The target was the gamma subunit of a bacterial NADH-dependent phenylglyoxylate dehydrogenase.

Target sequence: MFQVRFHGRGGQGVVTAAELLSIAAFKEGKHAQAFPSFGSERMGAPVVSYCRIANTEIRSREPVSQPDALVIQDPTLIHSVDLFAGLNGQGYVLINSQQTFEELGIDDFAAEFPDNHFRDVGASEIARKHIGRPLPNAALLGSLAAMSGEVSIAAVEQAISQKFPGQVGAANIAAAREAYDVAVG

Starting design, a 68-residue minibinder: DLNNPEERAYYKTQFVDGGGQGNPELKKVMEDIFDKAKTIDEFFDKLIEYLEKRPELEEELKYWRMYR

Predicted complex (target, then binder):
């Protein structure tokens, strides 16, 4: 079981990110489910979504309380939400930011994890380049594929193409591919 | 350009369908503005105009201004 929790704000495609990851997992021959968090009544509340990936059928739709990967689409959440709650000590953290971990105030925490398990990426800037708007979700999925290996970049591209046909799909694929290539190094 | 059906569907999915979670009134306003908008810039202009009149939505205003 590989469990991903996505954190962001409305308009960043947080739910769509989880859905795209689930489609990518299906194209890899895996079982997957994606769903949003329900019941948030706070004004201006962060958006949370989940994706579960497994080699066997998934029967639970409970919130992901013990993620193996965190995708943080808005870095301003780091200081206002307990984003790292329940995170696996060998897990992955991917942050949409051009700031360093020191500038974000999380350099000591990041150092406790294996090499390459904490990564920032300017996903909004990559998205602006290819899509024309700072919609980070496709680029972040490219980085996640590189970091975790849970899905291939090809499966991410196919998921994007399935969800978004035409030129908008091609632009999102280009953003995902660039972010993947940066992460692979 | 929201005249292109693929672009309209994409932007609706990305900005509107997941927007305003936890605030049903704001979500409905965003849907209404989007349905009438001819460009994505018009959508943002009208959404920001709405938010500027609602002091209780200051955090949403700061957030959506970043997309201009």
């Amino acid at each position: 079981m590989f469990q991903v929790r996505f954190h962001g704000r409305g308009g960043q495609g947080v739910v769509t990110a989880a859905e795209l990851l689930s489609i990518a997992a299906f194209k890899e021959g895996k079982h997957a489910q994606a769903f949003p968090s329900f019941g948030s009544e706070r004004m201006g509340a962060p958006v949370v979504s989940y994706c579960r990936i497994a080699n066997t059928e998934i029967r639970s739709r409970e919130p992901v309380s013990q993620p193996d990967a965190l995708v943080i689409q808005d870095p301003t959440l780091i200081h206002s939400v307990d984003l790292f709650a329940g995170l696996n000590g060998q897990g992955y953290v991917l942050i949409n930011s051009q700031q360093t971990f020191e500038e974000l105030g999380i350099d000591d925490f990041a150092a406790e994890f294996p090499d390459n398990h904490f990564r920032d990426v300017g996903a909004s800037e990559i998205a602006r380049k290819h899509i024309g708007r700072p919609l980070p979700n496709a680029a972040l999925l490219g980085s996640l594929a590189a970091m975790s290996g849970e899905v291939s970049i090809a499966a991410v591209e196919q998921a994007i193409s399935q969800k978004f046909p035409g030129q908008v799909g091609a632009a999102n694929i280009a953003a995902a591919r660039e972010a993947y290539d940066v992460a692979v190094g | 350009d929201l005249n292109n059906p693929e672009e309209r569907a994409y932007y609706k999915t990305q900005f509107v369908d997941g927007g305003g979670q936890g605030n049903p009134e704001l979500k409905k306003v965003m849907e209404d503005i989007f349905d009438k908008a001819k460009t994505i810039d018009e959508f943002f202009d009208k959404l920001i105009e709405y938010l500027e009149k609602r002091p209780e939505l200051e955090e949403e205003l700061k957030y959506w201004r970043m997309y201009r």

The site consisted largely of loops. On the target, it spanned a glycine-rich stretch around R9 to G13, a loop around M43 and G44, and a mostly nonpolar patch formed by L135, F164 and V168, with R133 nearby. Helix 1 of the binder lay against the patch, helix 3 met R133, and helix 4 faced the two glycine-containing loops.

All structures and binding effects described here were computed, not measured. Each design was made from, and compared with, the best one so far, called the parent.

Design 1 carried the replacement T13F in helix 1, and predicted binding was reduced. The threonine had rested against target F164, whereas the phenylalanine variant could not be placed reliably on the target. The ring may have been too bulky, but there was no dependable structure to confirm this.

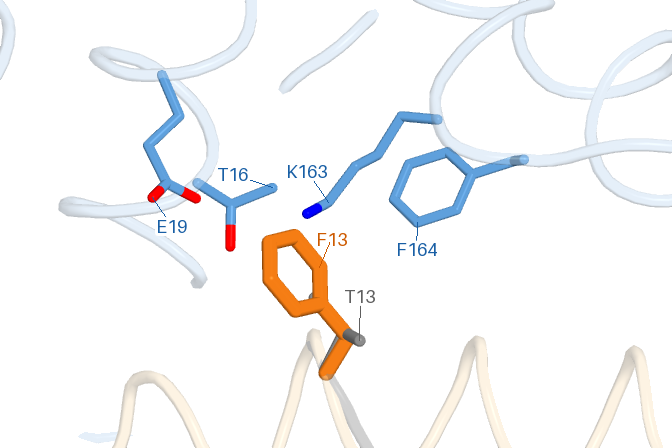
T13F near target T16, E19, K163 and F164, with the old side chain in gray, the new one in orange and target residues in blue. The close-ups each come from a single predicted structure, whose polar contacts are dashed; only those that persist from model to model count as bonds in the text.

With E56Y in design 2, predicted binding was essentially unchanged. This loop glutamate had only grazed target M43, and the tyrosine found no lasting partner, suggesting a peripheral position. The replacement was not kept.

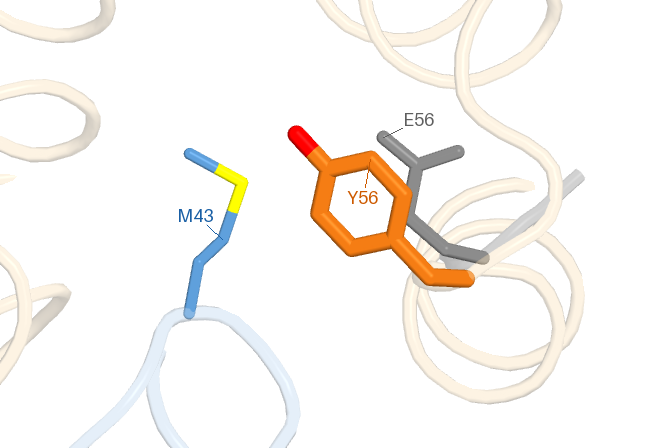
E56Y beside target M43.

Design 3 introduced G20V in a binder loop and improved predicted binding. Glycine had made no consistent contact, and valine just reached target V47. So light a touch hardly explained the gain, although valine may also have stiffened the loop. This design became the parent.

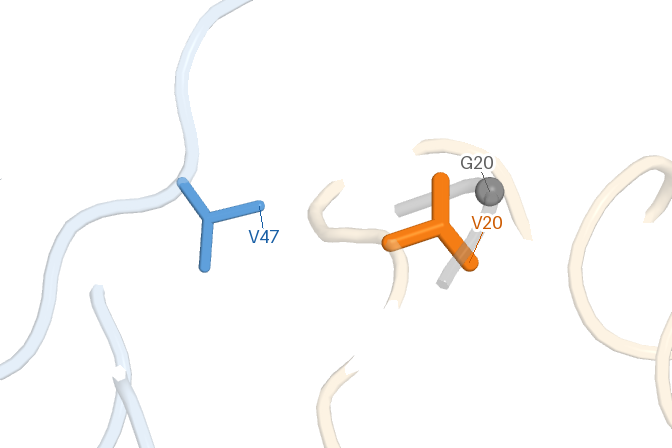
G20V beside target V47.

In design 4, F15D in helix 1 reduced predicted binding. The phenylalanine had lain against target G11 and L135. Aspartate instead formed a salt bridge with target R133, which lost its bridge to binder D41. The binder thus appeared to give up nonpolar packing merely to exchange one ion pair for another.

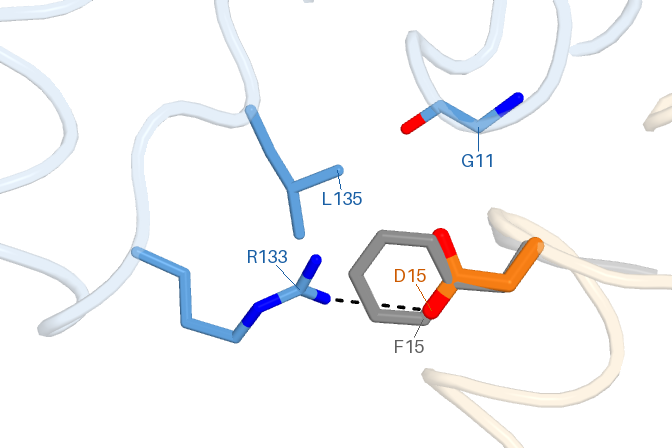
F15D with target G11, R133 and L135.

Design 5 combined Q21F and D41R, leaving predicted binding about unchanged. Loop residue Q21 had contacted target S37 and V47 and hydrogen-bonded to the backbone of V48, while phenylalanine lay against target V15, F38 and V47. In helix 3, D41R removed the salt bridge to target R133. A backbone hydrogen bond also appeared between binder G18 and target G11. Gains and losses may have balanced, and neither replacement was carried forward.

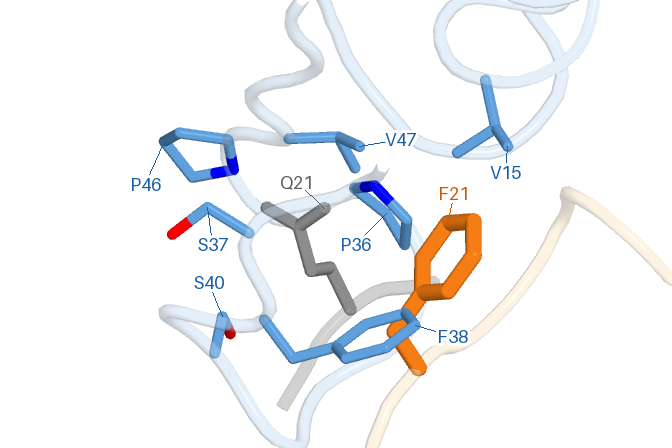
Q21F among target residues including V15, S37, F38 and V47.

F15M was the replacement in design 6, and predicted binding improved. Methionine kept the contact with target G11 but not L135, and binder Y67 left target P134. Meanwhile, binder Q14 gained a backbone hydrogen bond with target G13, a hydrogen bond to T16 and contact with F164. A flexible side chain that was still nonpolar, unlike aspartate, plausibly let helix 1 settle more closely. The parent now held G20V and F15M.

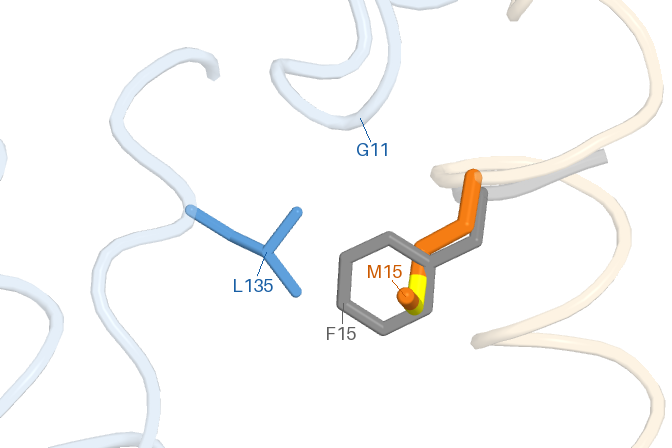
F15M with target G11 and L135.

For design 7, E58K in helix 4 left predicted binding effectively unchanged. Neither side chain engaged the target steadily, which probably explained why reversing the charge was tolerated. The parent stayed the same.

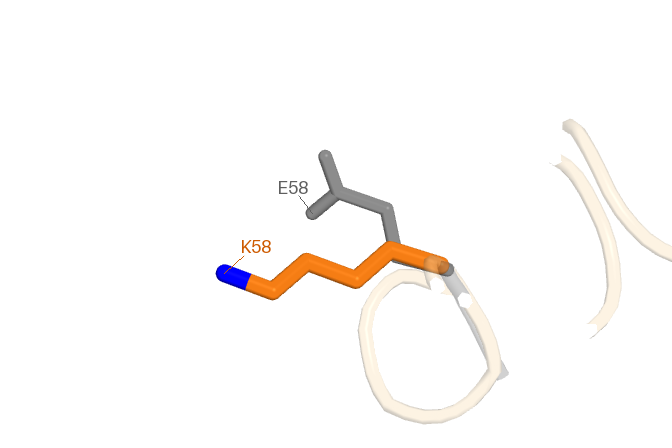
E58K, with no target residue near enough to be drawn.

Design 8 paired Y10M with E58K, and predicted binding was reduced. In helix 1, Y10 had contacted target I131, L135, F164, V168 and N172, with a hydrogen bond to N172. Methionine retained L135, F164 and V168 but lost the rest, and binder Q14 lost its bond to target T16. Since E58K alone had been neutral, Y10M was the likely cause, perhaps because it lacked both the ring and its polar group.

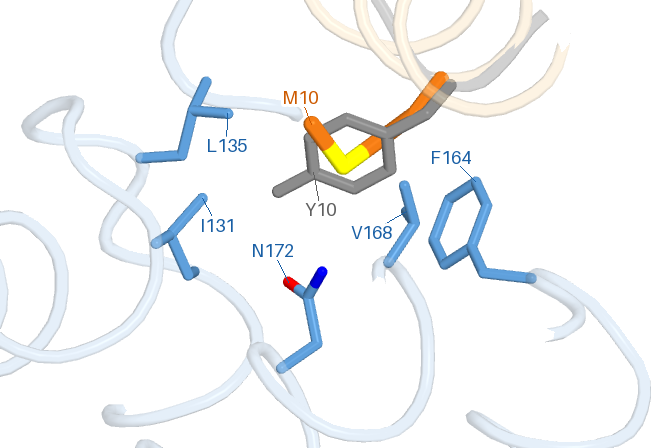
Y10M with target I131, L135, F164, V168 and N172.

Together, E6F and E7R in helix 1 reduced predicted binding in design 9. Phenylalanine kept the glutamate's contact with target P165 and added G166, while arginine lost the light touch of E7 on target V168. Binder Q14 also lost its backbone bond with target G13 and its contact with F164. This design alone could not separate the two effects.

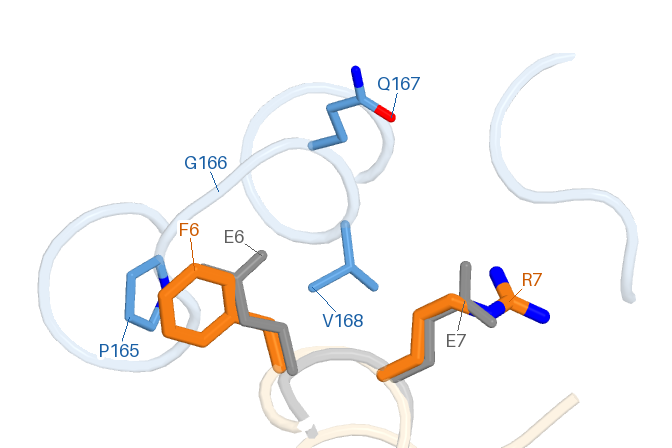
E6F and E7R with target P165, G166, Q167 and V168.

Design 10, containing E59M and R68V, showed reduced predicted binding. In helix 4, position 59 moved from target M43 to G44, and the binder's terminal residue lost its marginal contact with target R133. The backbone bond between binder Q14 and target G13 disappeared, as did contact between binder I40 and target R133. Either replacement, or both, could have been responsible.

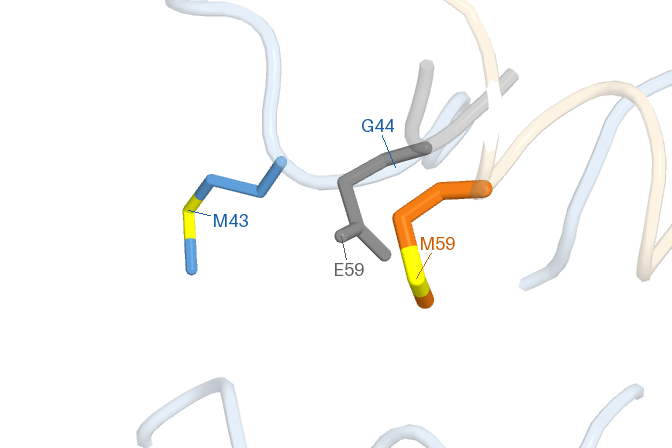
E59M with target M43 and G44.

With Y10L in design 11, predicted binding was sharply reduced. No trustworthy bound arrangement emerged, so the leucine's contacts were unknown. Like methionine, leucine lacks a ring and could not reproduce the tyrosine's hydrogen bond to target N172. Hydrophobicity alone seemed insufficient here.

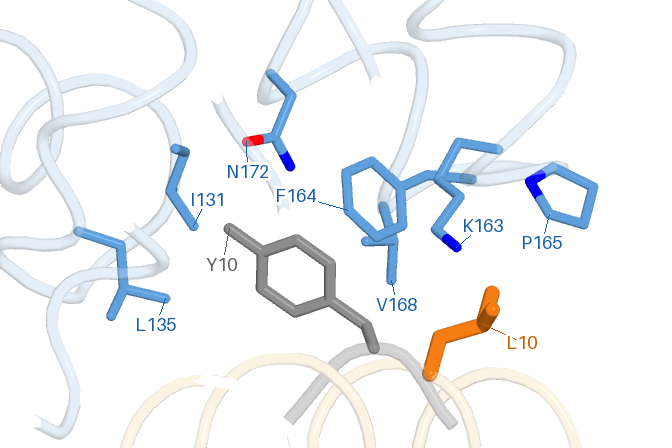
Y10L among target residues including I131, L135, F164, V168 and N172.

W64L, in helix 4 of design 12, reduced predicted binding. Tryptophan had covered target G10 and G11, whereas leucine only brushed M43. Other helix 4 contacts formed, but binder M15 also lost target G11. Glycines leave their backbone exposed, and a broad, flat indole probably covered that surface better than a short, branched side chain.

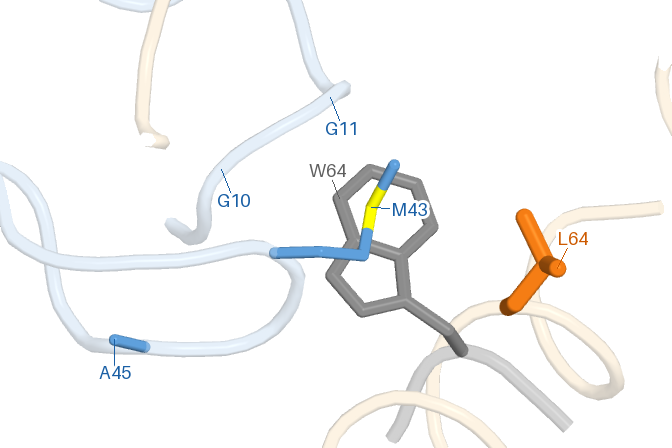
W64L with target G10, G11, M43 and A45.

Design 13 placed G22Q in the loop after helix 1, with reduced predicted binding. Glutamine pressed against target G39 and S40, which glycine had scarcely reached, but binder Q21 lost its contacts with target V47 and V48, including the hydrogen bond. The added side chain may have shifted the loop at its neighbor's expense.

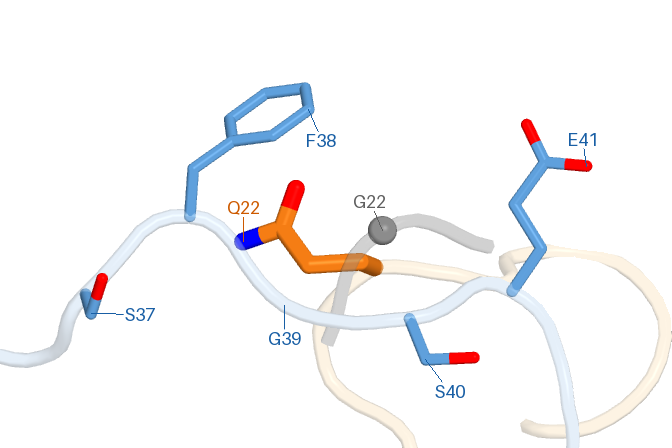
G22Q with target S37, F38, G39, S40 and E41.

In design 14, E7R alone reduced predicted binding. Arginine made fuller contact with target V168 than glutamate had, yet binder E59 left target M43, and the backbone bond from binder Q14 to target G13 was lost, as in design 9. E7R could therefore have accounted for that earlier result, possibly by disturbing how helix 1 sat.

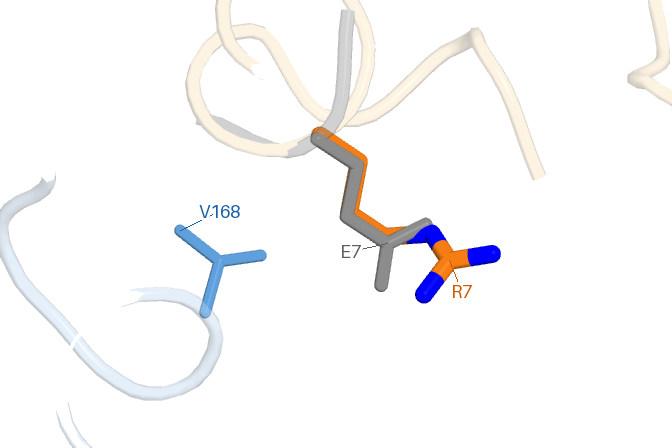
E7R beside target V168.

Design 15 carried Y63Q in helix 4, and predicted binding was roughly unchanged. Glutamine gave up the ring's packing against target G10 and A45 but preserved contact with R9 and the hydrogen bond to the G10 backbone. Those interactions, along with new ones such as a bond from the binder T13 backbone to target T16, may have sufficed. The parent was retained.

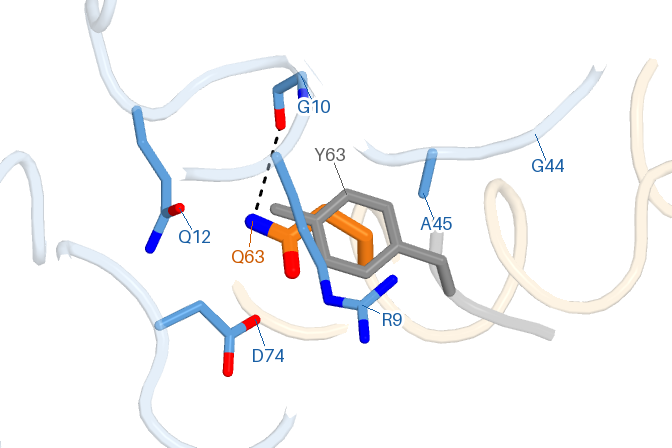
Y63Q with target R9, G10, Q12, G44, A45 and D74.

Y10H and E60Y came together in design 16 and improved predicted binding. Histidine no longer reached target I131 or L135, but it kept F164, V168 and the hydrogen bond to N172, consistent with a preference for a polar aromatic ring. In helix 4, E60 had skimmed target R42, G44 and A45, while tyrosine settled against A45. Hydrogen bonds also rearranged: binder Q14 switched from target T16 to N172, the binder T13 backbone took up T16, and binder Y63 lost its bond to target G10. Neither replacement was tested alone, so the credit belonged to the pair, and both entered the parent.

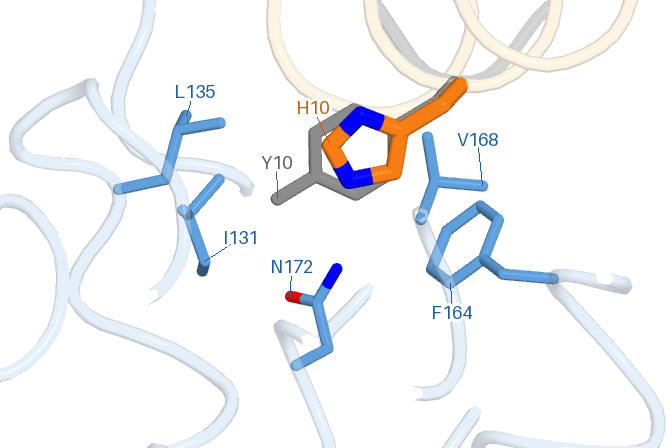
Y10H with target I131, L135, F164, V168 and N172.

Design 17 added Q21F by itself, and predicted binding was greatly reduced. Phenylalanine lay against target V15 and P36, abandoning the glutamine's contacts with S37 and V47 and its bond to the V48 backbone. Binder T13, Q14 and Y63 also lost hydrogen bonds. In design 5, the same replacement had been tolerated alongside D41R in another parent, with the ring still on target V47. Its cost therefore seemed to depend on the surrounding sequence.

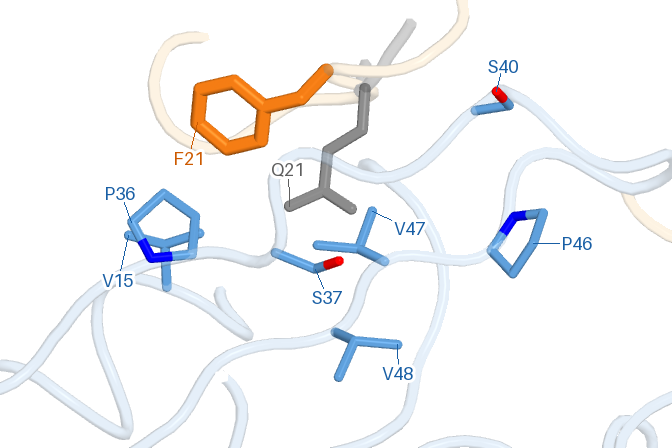
Q21F among target residues including V15, P36, S37, V47 and V48.

Design 16 was the best overall. It carried Y10H, F15M, G20V and E60Y, with a confidently modelled interface and predicted binding greatly improved over the start.

Final sequence: DLNNPEERAHYKTQMVDGGVQGNPELKKVMEDIFDKAKTIDEFFDKLIEYLEKRPELEEYLKYWRMYR

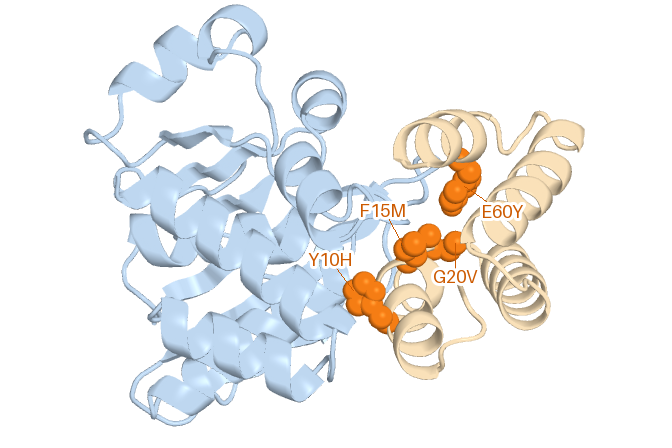
The whole final complex, with the target in pale blue, the binder in pale orange and side chains that differ from the start as orange spheres.

Taken together, the predictions favored a binder anchored through helix 1. Position 10 suited a ring able to rest on target F164 and V168 while hydrogen-bonding to N172. Nearby, they favored a small threonine at 13 and a flexible, nonpolar methionine at 15 against target G11, with binder Q14, never itself replaced, bonding to target G13, N137 and N172. In the following binder loop, the preferred set was valine at 20, glutamine at 21 to reach the target V48 backbone, and glycine at 22. Helix 4 did best with a broad aromatic at 64 over target G10 and G11, and with tyrosine at 60, supported only in combination with histidine at 10. Binder D41 remained paired with target R133, though its contribution was never isolated, and binder positions 56, 58 and 63 tolerated the replacements tried.

The predictions disfavored aliphatic side chains at binder position 10, arginine at 7, a bulky ring at 13, a negative charge at 15, glutamine at 22, leucine at 64, the E59M and R68V pair and, in the final sequence, phenylalanine at 21. Extra local contact tended not to help when it came with the loss of hydrogen bonds to the target backbone.